Client: The target is the putative DNA-binding transcriptional regulator AlpA from Streptosporangiaceae.

Target sequence: MAADDRLMLMPEIAEYTRRPESTLRYLRHRGGPDAPPLWKQGRRLVAWQSEIDTWLDRLRAADRRASG

Starting binder: SSAAAIAKLKEELLASLEKNFDKKYKKAMKAYRAENGGAAAEEEEDEDGADDDDIDDDNYPPSIKKLFKRFGKQWDLIMSLQ

Predicted complex (target, then binder):
């Protein structure tokens, strides 16, 4: 089993990150360094929980450095 | 302090912007799916509600692309407040 990780679907990702699905899709569409780590499994956008955690950490670090 | 007040204002404005954008996005996407005979036309519940992901950067309808452009401009404007 994928012991330390969980594959999340878009509704779960939105709930987990506390961001609307629309915002997540926008960031993916816009691209760049702040894009969430979404990828297609068949017809569905998914992400590994560990990759979402890394993405959130990256955003927090960038916010503290750039906003300062 | 004014820096803290500005940061709080930005947070409140972004939350409002995201909420309004999410509402408009869902409405536009629902209309697109109904028009194009996608999964929503099947009247199957929940299981397919999250699965309209054949749409990507090259496939977003013009109405969604306009919403994305407008949202991005509003987002950038808010983040530029001093």
């Amino acid at each position: 089993m994928a012991a330390d990780d969980r594959l999340m679907l878009m509704p779960e990702i939105a709930e987990y990150t506390r961001r609307p699905e629309s915002t997540l899709r926008y960031l993916r569409h816009r691209g760049g360094p702040d894009a969430p780590p979404l990828w297609k499994q068949g017809r569905r956008l998914v992400a590994w929980q560990s990759e979402i955690d890394t993405w959130l950490d990256r955003l927090r670090a960038a916010d503290r450095r750039a906003s300062g | 302090s004014s820096a803290a007040a500005i940061a709080k204002l930005k947070e409140e404005l972004l939350a409002s912007l995201e909420k309004n954008f999410d509402k408009k996005y869902k409405k536009a996407m629902k209309a697109y799916r109904a028009e194009n005979g996608g999964a929503a036309a099947e009247e199957e519940e929940d299981e397919d509600g999250a699965d309209d992901d054949d749409i990507d950067d090259d496939n977003y309808p013009p109405s969604i692309k306009k919403l994305f452009k407008r949202f991005g401009k509003q987002w950038d404007l808010i983040m530029s407040l001093q």

Consultant: All structures and outcomes here come from computation, not from experiment.

Client: What does Y25F+F71M do to the binder?

Consultant: It is predicted to strengthen binding and becomes the parent. On the binder's first helix, Phe25 still lies against target Ser22 and Arg25, but lacks the tyrosine's hydrogen bond to Arg25. On the second, Met71 takes over the contact with target Tyr26. In the connecting loop, Asp57 gains contacts with target Arg28 and Leu45, and Asp58 forms a salt bridge with Arg28. These may explain the gain, which neither substitution can claim alone.

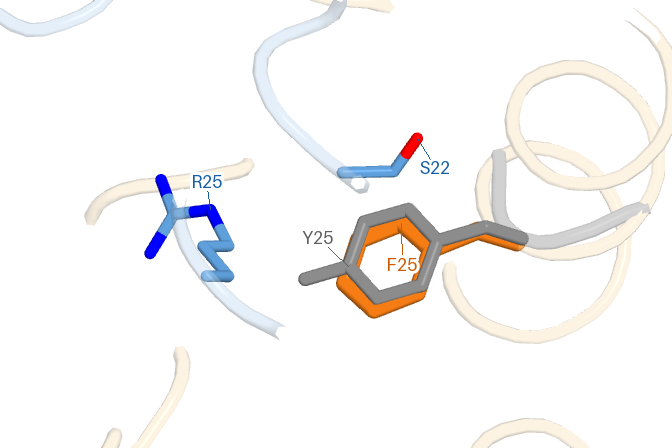
Y25F beside target Ser22 and Arg25, with the old side chain gray, the new one orange and target residues blue. These views use one predicted model apiece and draw its polar contacts as dashes; a bond that most other predictions lack is treated as absent in the text.

Client: And D54E+D57A, in that loop?

Consultant: It is predicted to be neutral, so the parent stays. Binder Asp54 only grazes target Arg43, and Glu54 finds no lasting partner. Ala57 gives up the salt bridge to target Arg25 but keeps the backbone hydrogen bond to Arg28 and the contact with Leu45. The bridge seems dispensable here, perhaps because binder Tyr60 now hydrogen-bonds to Arg25.

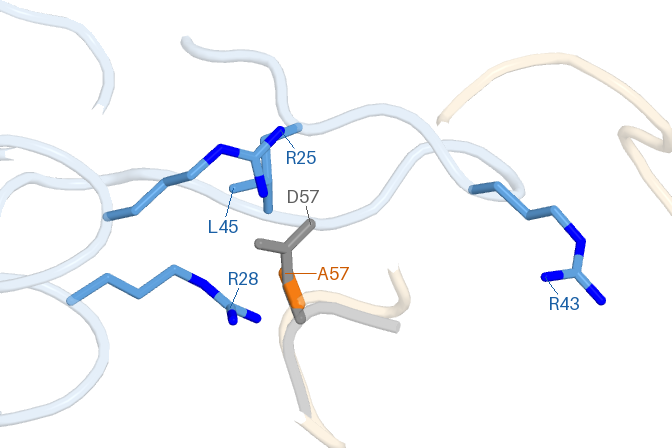
D57A with target Arg25, Arg28, Arg43 and Leu45.

Client: What about D22N+D57G?

Consultant: This variant underperforms in silico and is dropped. Binder Asn22 still touches target Pro20 and hydrogen-bonds to Ser22, but fits less closely against the serine. Gly57 keeps the backbone bond to target Arg28 while losing Arg25 and, unlike alanine, Leu45. Lost packing, a more flexible loop or the missing charge at position 22 could each contribute.

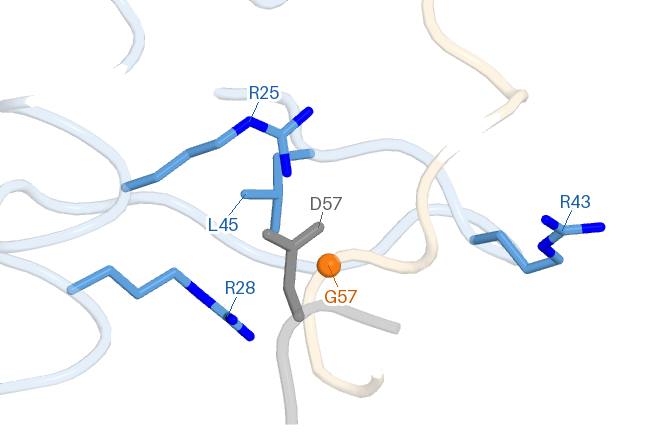
D57G with target Arg25, Arg28, Arg43 and Leu45.

Client: How does F21Y+F25Y fare?

Consultant: It is expected to make little difference and is not kept. Binder Phe21 rests against target Ser22 and Tyr26, whereas Tyr21 merely brushes Ser22. Tyr25 recovers its hydrogen bond to target Arg25, and binder Asp22 adds hydrogen bonding to Ser22, but binder Asp57 loses its contacts. Gains and losses may cancel.

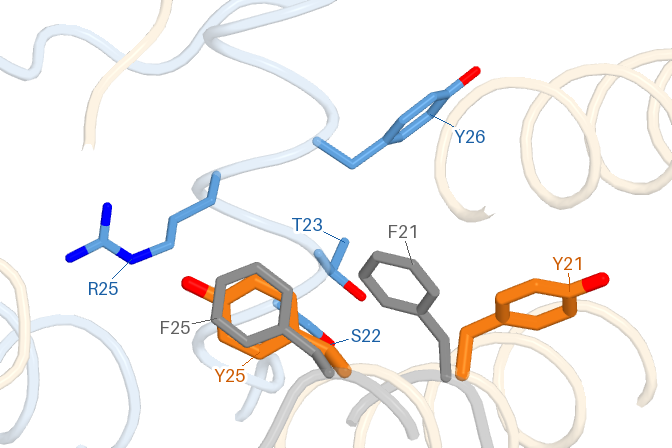
F21Y+F25Y with target Ser22, Thr23, Arg25 and Tyr26.

Client: What happens with M29H+L81I?

Consultant: It is predicted to be beneficial, and both substitutions are carried forward. Neither binder position touches the target consistently, before or after, so the contacts do not explain the improvement.

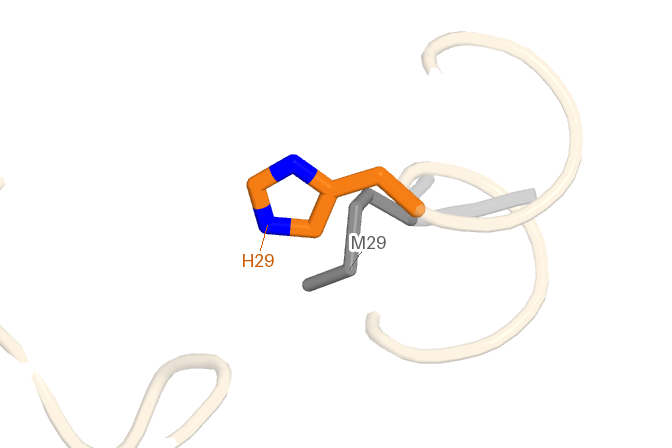
M29H, with no target residue near enough to be drawn.

Client: And F25L+F68Q?

Consultant: It is predicted to be strongly deleterious and is discarded. In the parent, Phe25 covers target Ser22 and Arg25, while Phe68 lies across Arg25, Tyr26 and His29. The variant cannot be placed reliably on the target, so its contacts are unknown. Broad, flat rings plausibly cover this target helix better than branched leucine and polar glutamine.

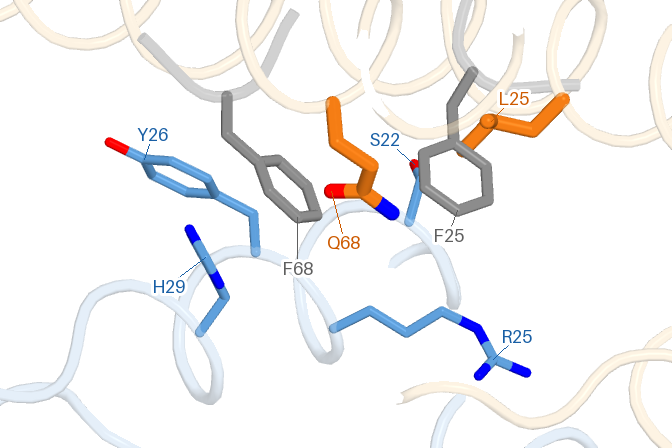
F25L+F68Q with target Ser22, Arg25, Tyr26 and His29.

Client: What does E18M+K65L do?

Consultant: It is predicted to bind more tightly and becomes the parent. Binder Met18 gives up glutamate's salt bridge with target Arg19, keeps Thr23 and adds Pro20. On the second helix, Leu65 reaches target His29, where lysine has no stable contact. The added nonpolar packing appears to outweigh the lost charge pair, although the two substitutions' shares cannot be separated.

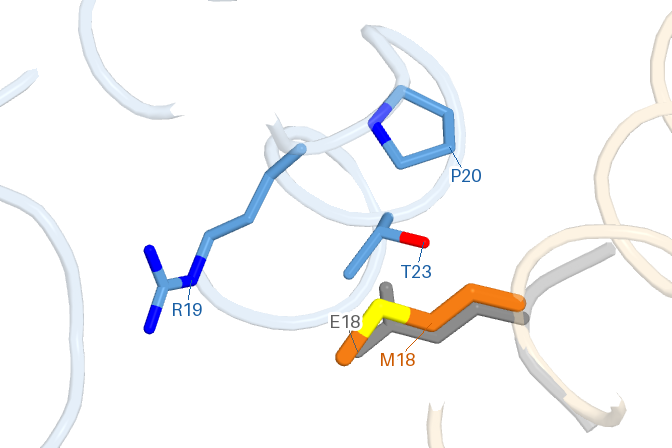
E18M with target Arg19, Pro20 and Thr23.

Client: How about D22E+F68Y?

Consultant: It is expected to hurt considerably, so the parent stands. The longer Glu22 still touches target Pro20 but loses the hydrogen bond to Ser22. Tyr68 retains target Tyr26 and His29 but lets go of Arg25. A new backbone hydrogen bond from binder Gly72 to Tyr26 does not make up the difference. Even an extra methylene or hydroxyl may disturb a close fit.

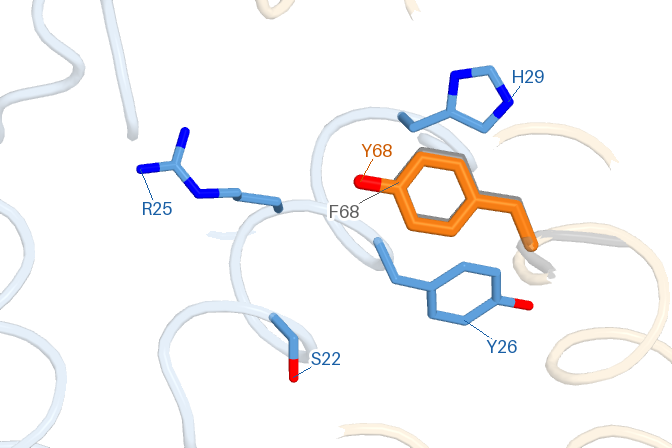
F68Y with target Ser22, Arg25, Tyr26 and His29.

Client: And D57Y+F68Y?

Consultant: It is predicted to bind far more weakly and is set aside. Binder Tyr68 again misses target Arg25, and Tyr57 keeps none of aspartate's contacts with Arg25, Arg28 and Leu45. Binder Asp58 also loses its salt bridges to target Arg28 and Lys40, although binder Asp52 picks up Arg25. The bulky ring at 57 may dislodge this stretch of loop.

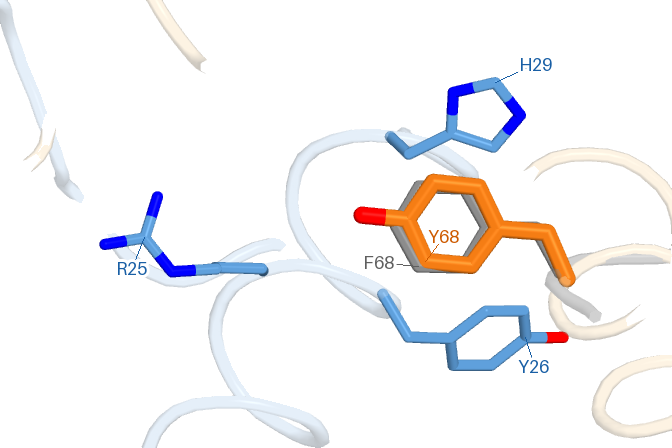
F68Y with target Arg25, Tyr26 and His29.

Client: What comes of D22V+W75K?

Consultant: It underperforms badly in silico and is not kept. Binder Val22 touches target Pro20, but its side chain cannot hydrogen-bond to Ser22. Binder Trp75 spans target Thr23, Tyr26 and Leu27, whereas Lys75 abandons that surface and puts a positive charge near Arg30. Binder Asp76 loses its salt bridge to that arginine too. Lost contacts and repulsion probably both contribute.

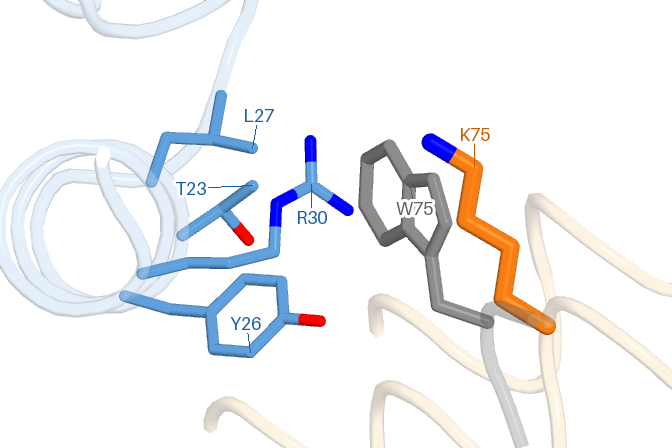
W75K with target Thr23, Tyr26, Leu27 and Arg30.

Client: What about Y60T+F68I?

Consultant: It is predicted to weaken binding greatly, and the parent remains. Binder Tyr60 leans on target His29, which the shorter Thr60 hardly reaches. Ile68 keeps target Tyr26 and His29 but not Arg25. The binder shifts, with its Asp57 disengaging and its Asp53 meeting target Arg25 and Arg43. The smaller side chains seem unable to hold the original arrangement.

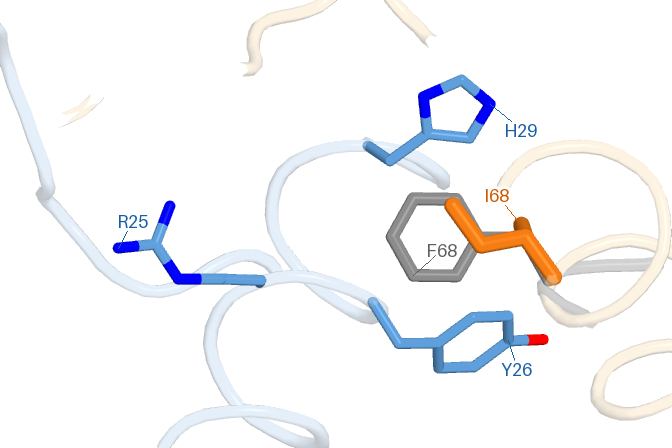
F68I with target Arg25, Tyr26 and His29.

Client: And D51E+D52L?

Consultant: It is predicted to be neutral and is not adopted. In the parent, Asp51 skims target Arg43 and Asp52 forms a salt bridge with it. Neither replacement holds a contact, which suggests that this part of the loop contributes little. Exposed salt bridges often do, since water competes for both charges.

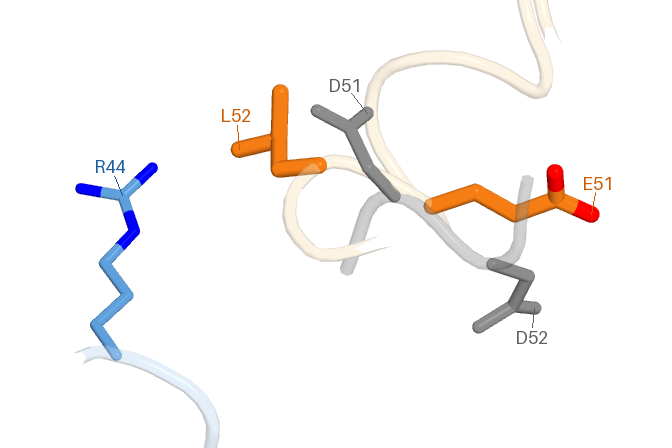
D51E+D52L near target Arg44, with the parent overlaid on the variant's pose.

Client: How does M18H+D58A compare?

Consultant: It is predicted to be highly deleterious and is dropped. Binder His18 hydrogen-bonds to target Thr23 but loses Pro20, and Ala58 cannot pair with target Arg28 or Lys40. The binder moves, and its Asp57 loses its partners as well. Asp58 may help anchor the loop, but the histidine could share the blame.

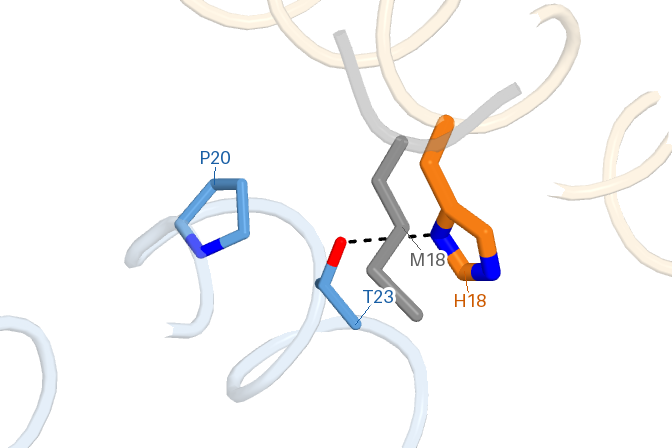
M18H with target Pro20 and Thr23.

Client: What does F21L+F68W do?

Consultant: It is expected to hurt a great deal, leaving the parent in place. Binder Leu21 keeps target Tyr26 but loses Ser22. Trp68 reaches the same target residues as phenylalanine, yet the binder repositions. Despite some new contacts, its Met18 leaves target Pro20 and its Trp75 leaves Thr23. A larger ring at 68, a smaller side chain at 21, or both may change how the helices sit.

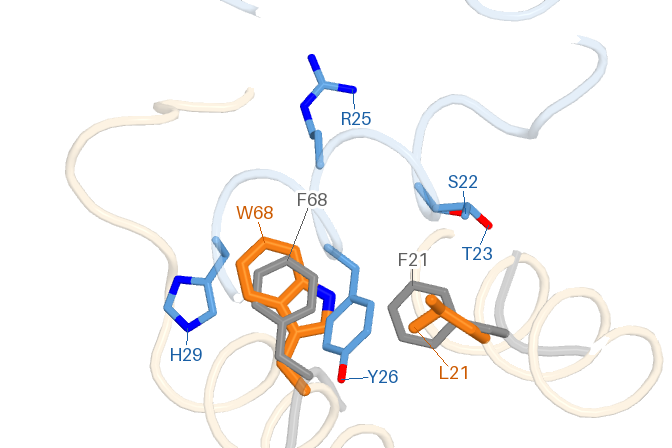
F21L+F68W with target Ser22, Thr23, Arg25, Tyr26 and His29.

Client: And D57Y+G72V?

Consultant: It is predicted to bind much more weakly and is discarded. No dependable model of the complex emerges, so only the parent offers clues. There, Asp57 engages target Arg25, Arg28 and Leu45, and Gly72 just reaches Tyr26. Extra bulk at either site could interfere.

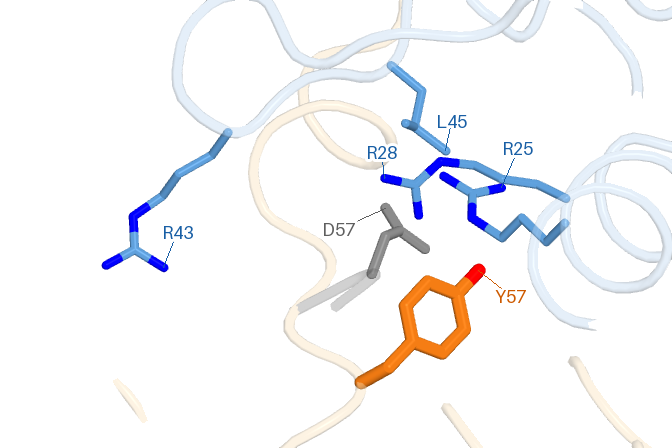
D57Y with target Arg25, Arg28, Arg43 and Leu45, with the variant overlaid on the parent's pose.

Client: What about F68E+W75L?

Consultant: It underperforms severely in silico, with no trustworthy placement, and is rejected. The parent's Phe68 and Trp75 both meet target Tyr26 and together cover Thr23, Arg25, Leu27 and His29. A charged glutamate and a smaller leucine presumably cannot replace that aromatic surface.

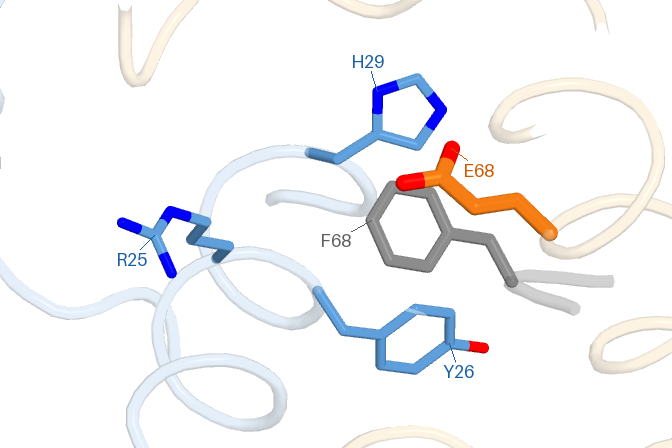
F68E with target Arg25, Tyr26 and His29.

Client: How does M18H+G72I fare?

Consultant: It is predicted to weaken binding sharply and is not kept. Binder His18 again trades target Pro20 for a hydrogen bond to Thr23. Ile72 presses on target Tyr26, which glycine only grazes, but binder Trp75 loses Thr23. Isoleucine may crowd the tryptophan, or the loss of Pro20 may be what matters.

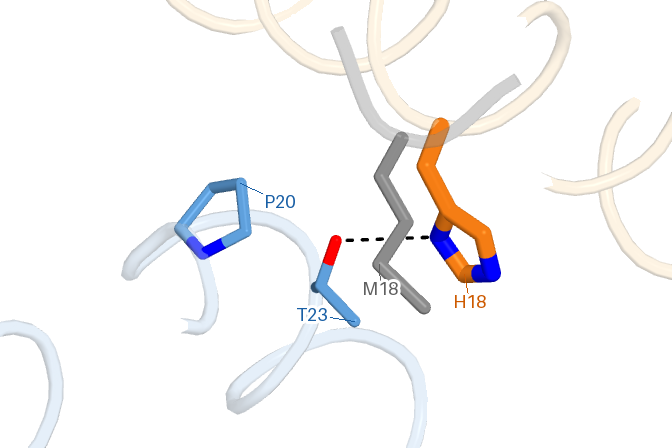
M18H with target Pro20 and Thr23.

Client: Which design is best overall?

Consultant: The one carrying E18M+Y25F+M29H+K65L+F71M+L81I. It far outperforms the starting binder in silico, and its interface is modelled with confidence.

Final sequence: SSAAAIAKLKEELLASLMKNFDKKFKKAHKAYRAENGGAAAEEEEDEDGADDDDIDDDNYPPSILKLFKRMGKQWDLIMSIQ

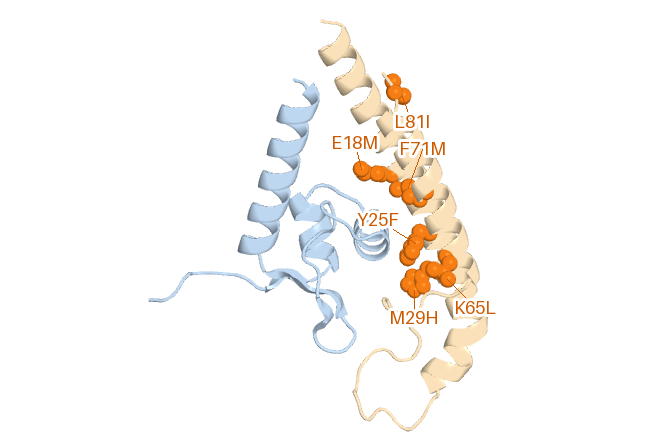
The final complex, with the target pale blue, the binder pale orange and side chains that differ from the start as orange spheres.

Client: So what does this target want from a binder?

Consultant: The predictions favor nonpolar cover over the target surface from Pro20 to His29, with acidic residues meeting the surrounding positive charges. Because the substitutions come in pairs, individual roles are inferred.

The binder's Phe68 and Trp75 appear central, surrounding target Tyr26 together with Phe21 and Met71. An aromatic ring at binder position 25 suits target Ser22 and Arg25, while the binder's Met18 and Leu65 extend the packing at either end. Position 22 favors aspartate, which hydrogen-bonds to target Ser22.

In the binder's loop, Asp57 and Asp58 meet target Arg25, Arg28 and Lys40, though alanine seems tolerated at 57 and the aspartates at 51, 52 and 54 look replaceable. Binder Tyr60 adds cover on target His29, and binder Asp76 pairs with Arg30.

The predictions argue against replacing binder Phe68, even with another aromatic residue, or putting a smaller or positive side chain at 75. They also disfavor variants with added bulk at 57 or 72, histidine at 18, or no aspartate at 22 or 58.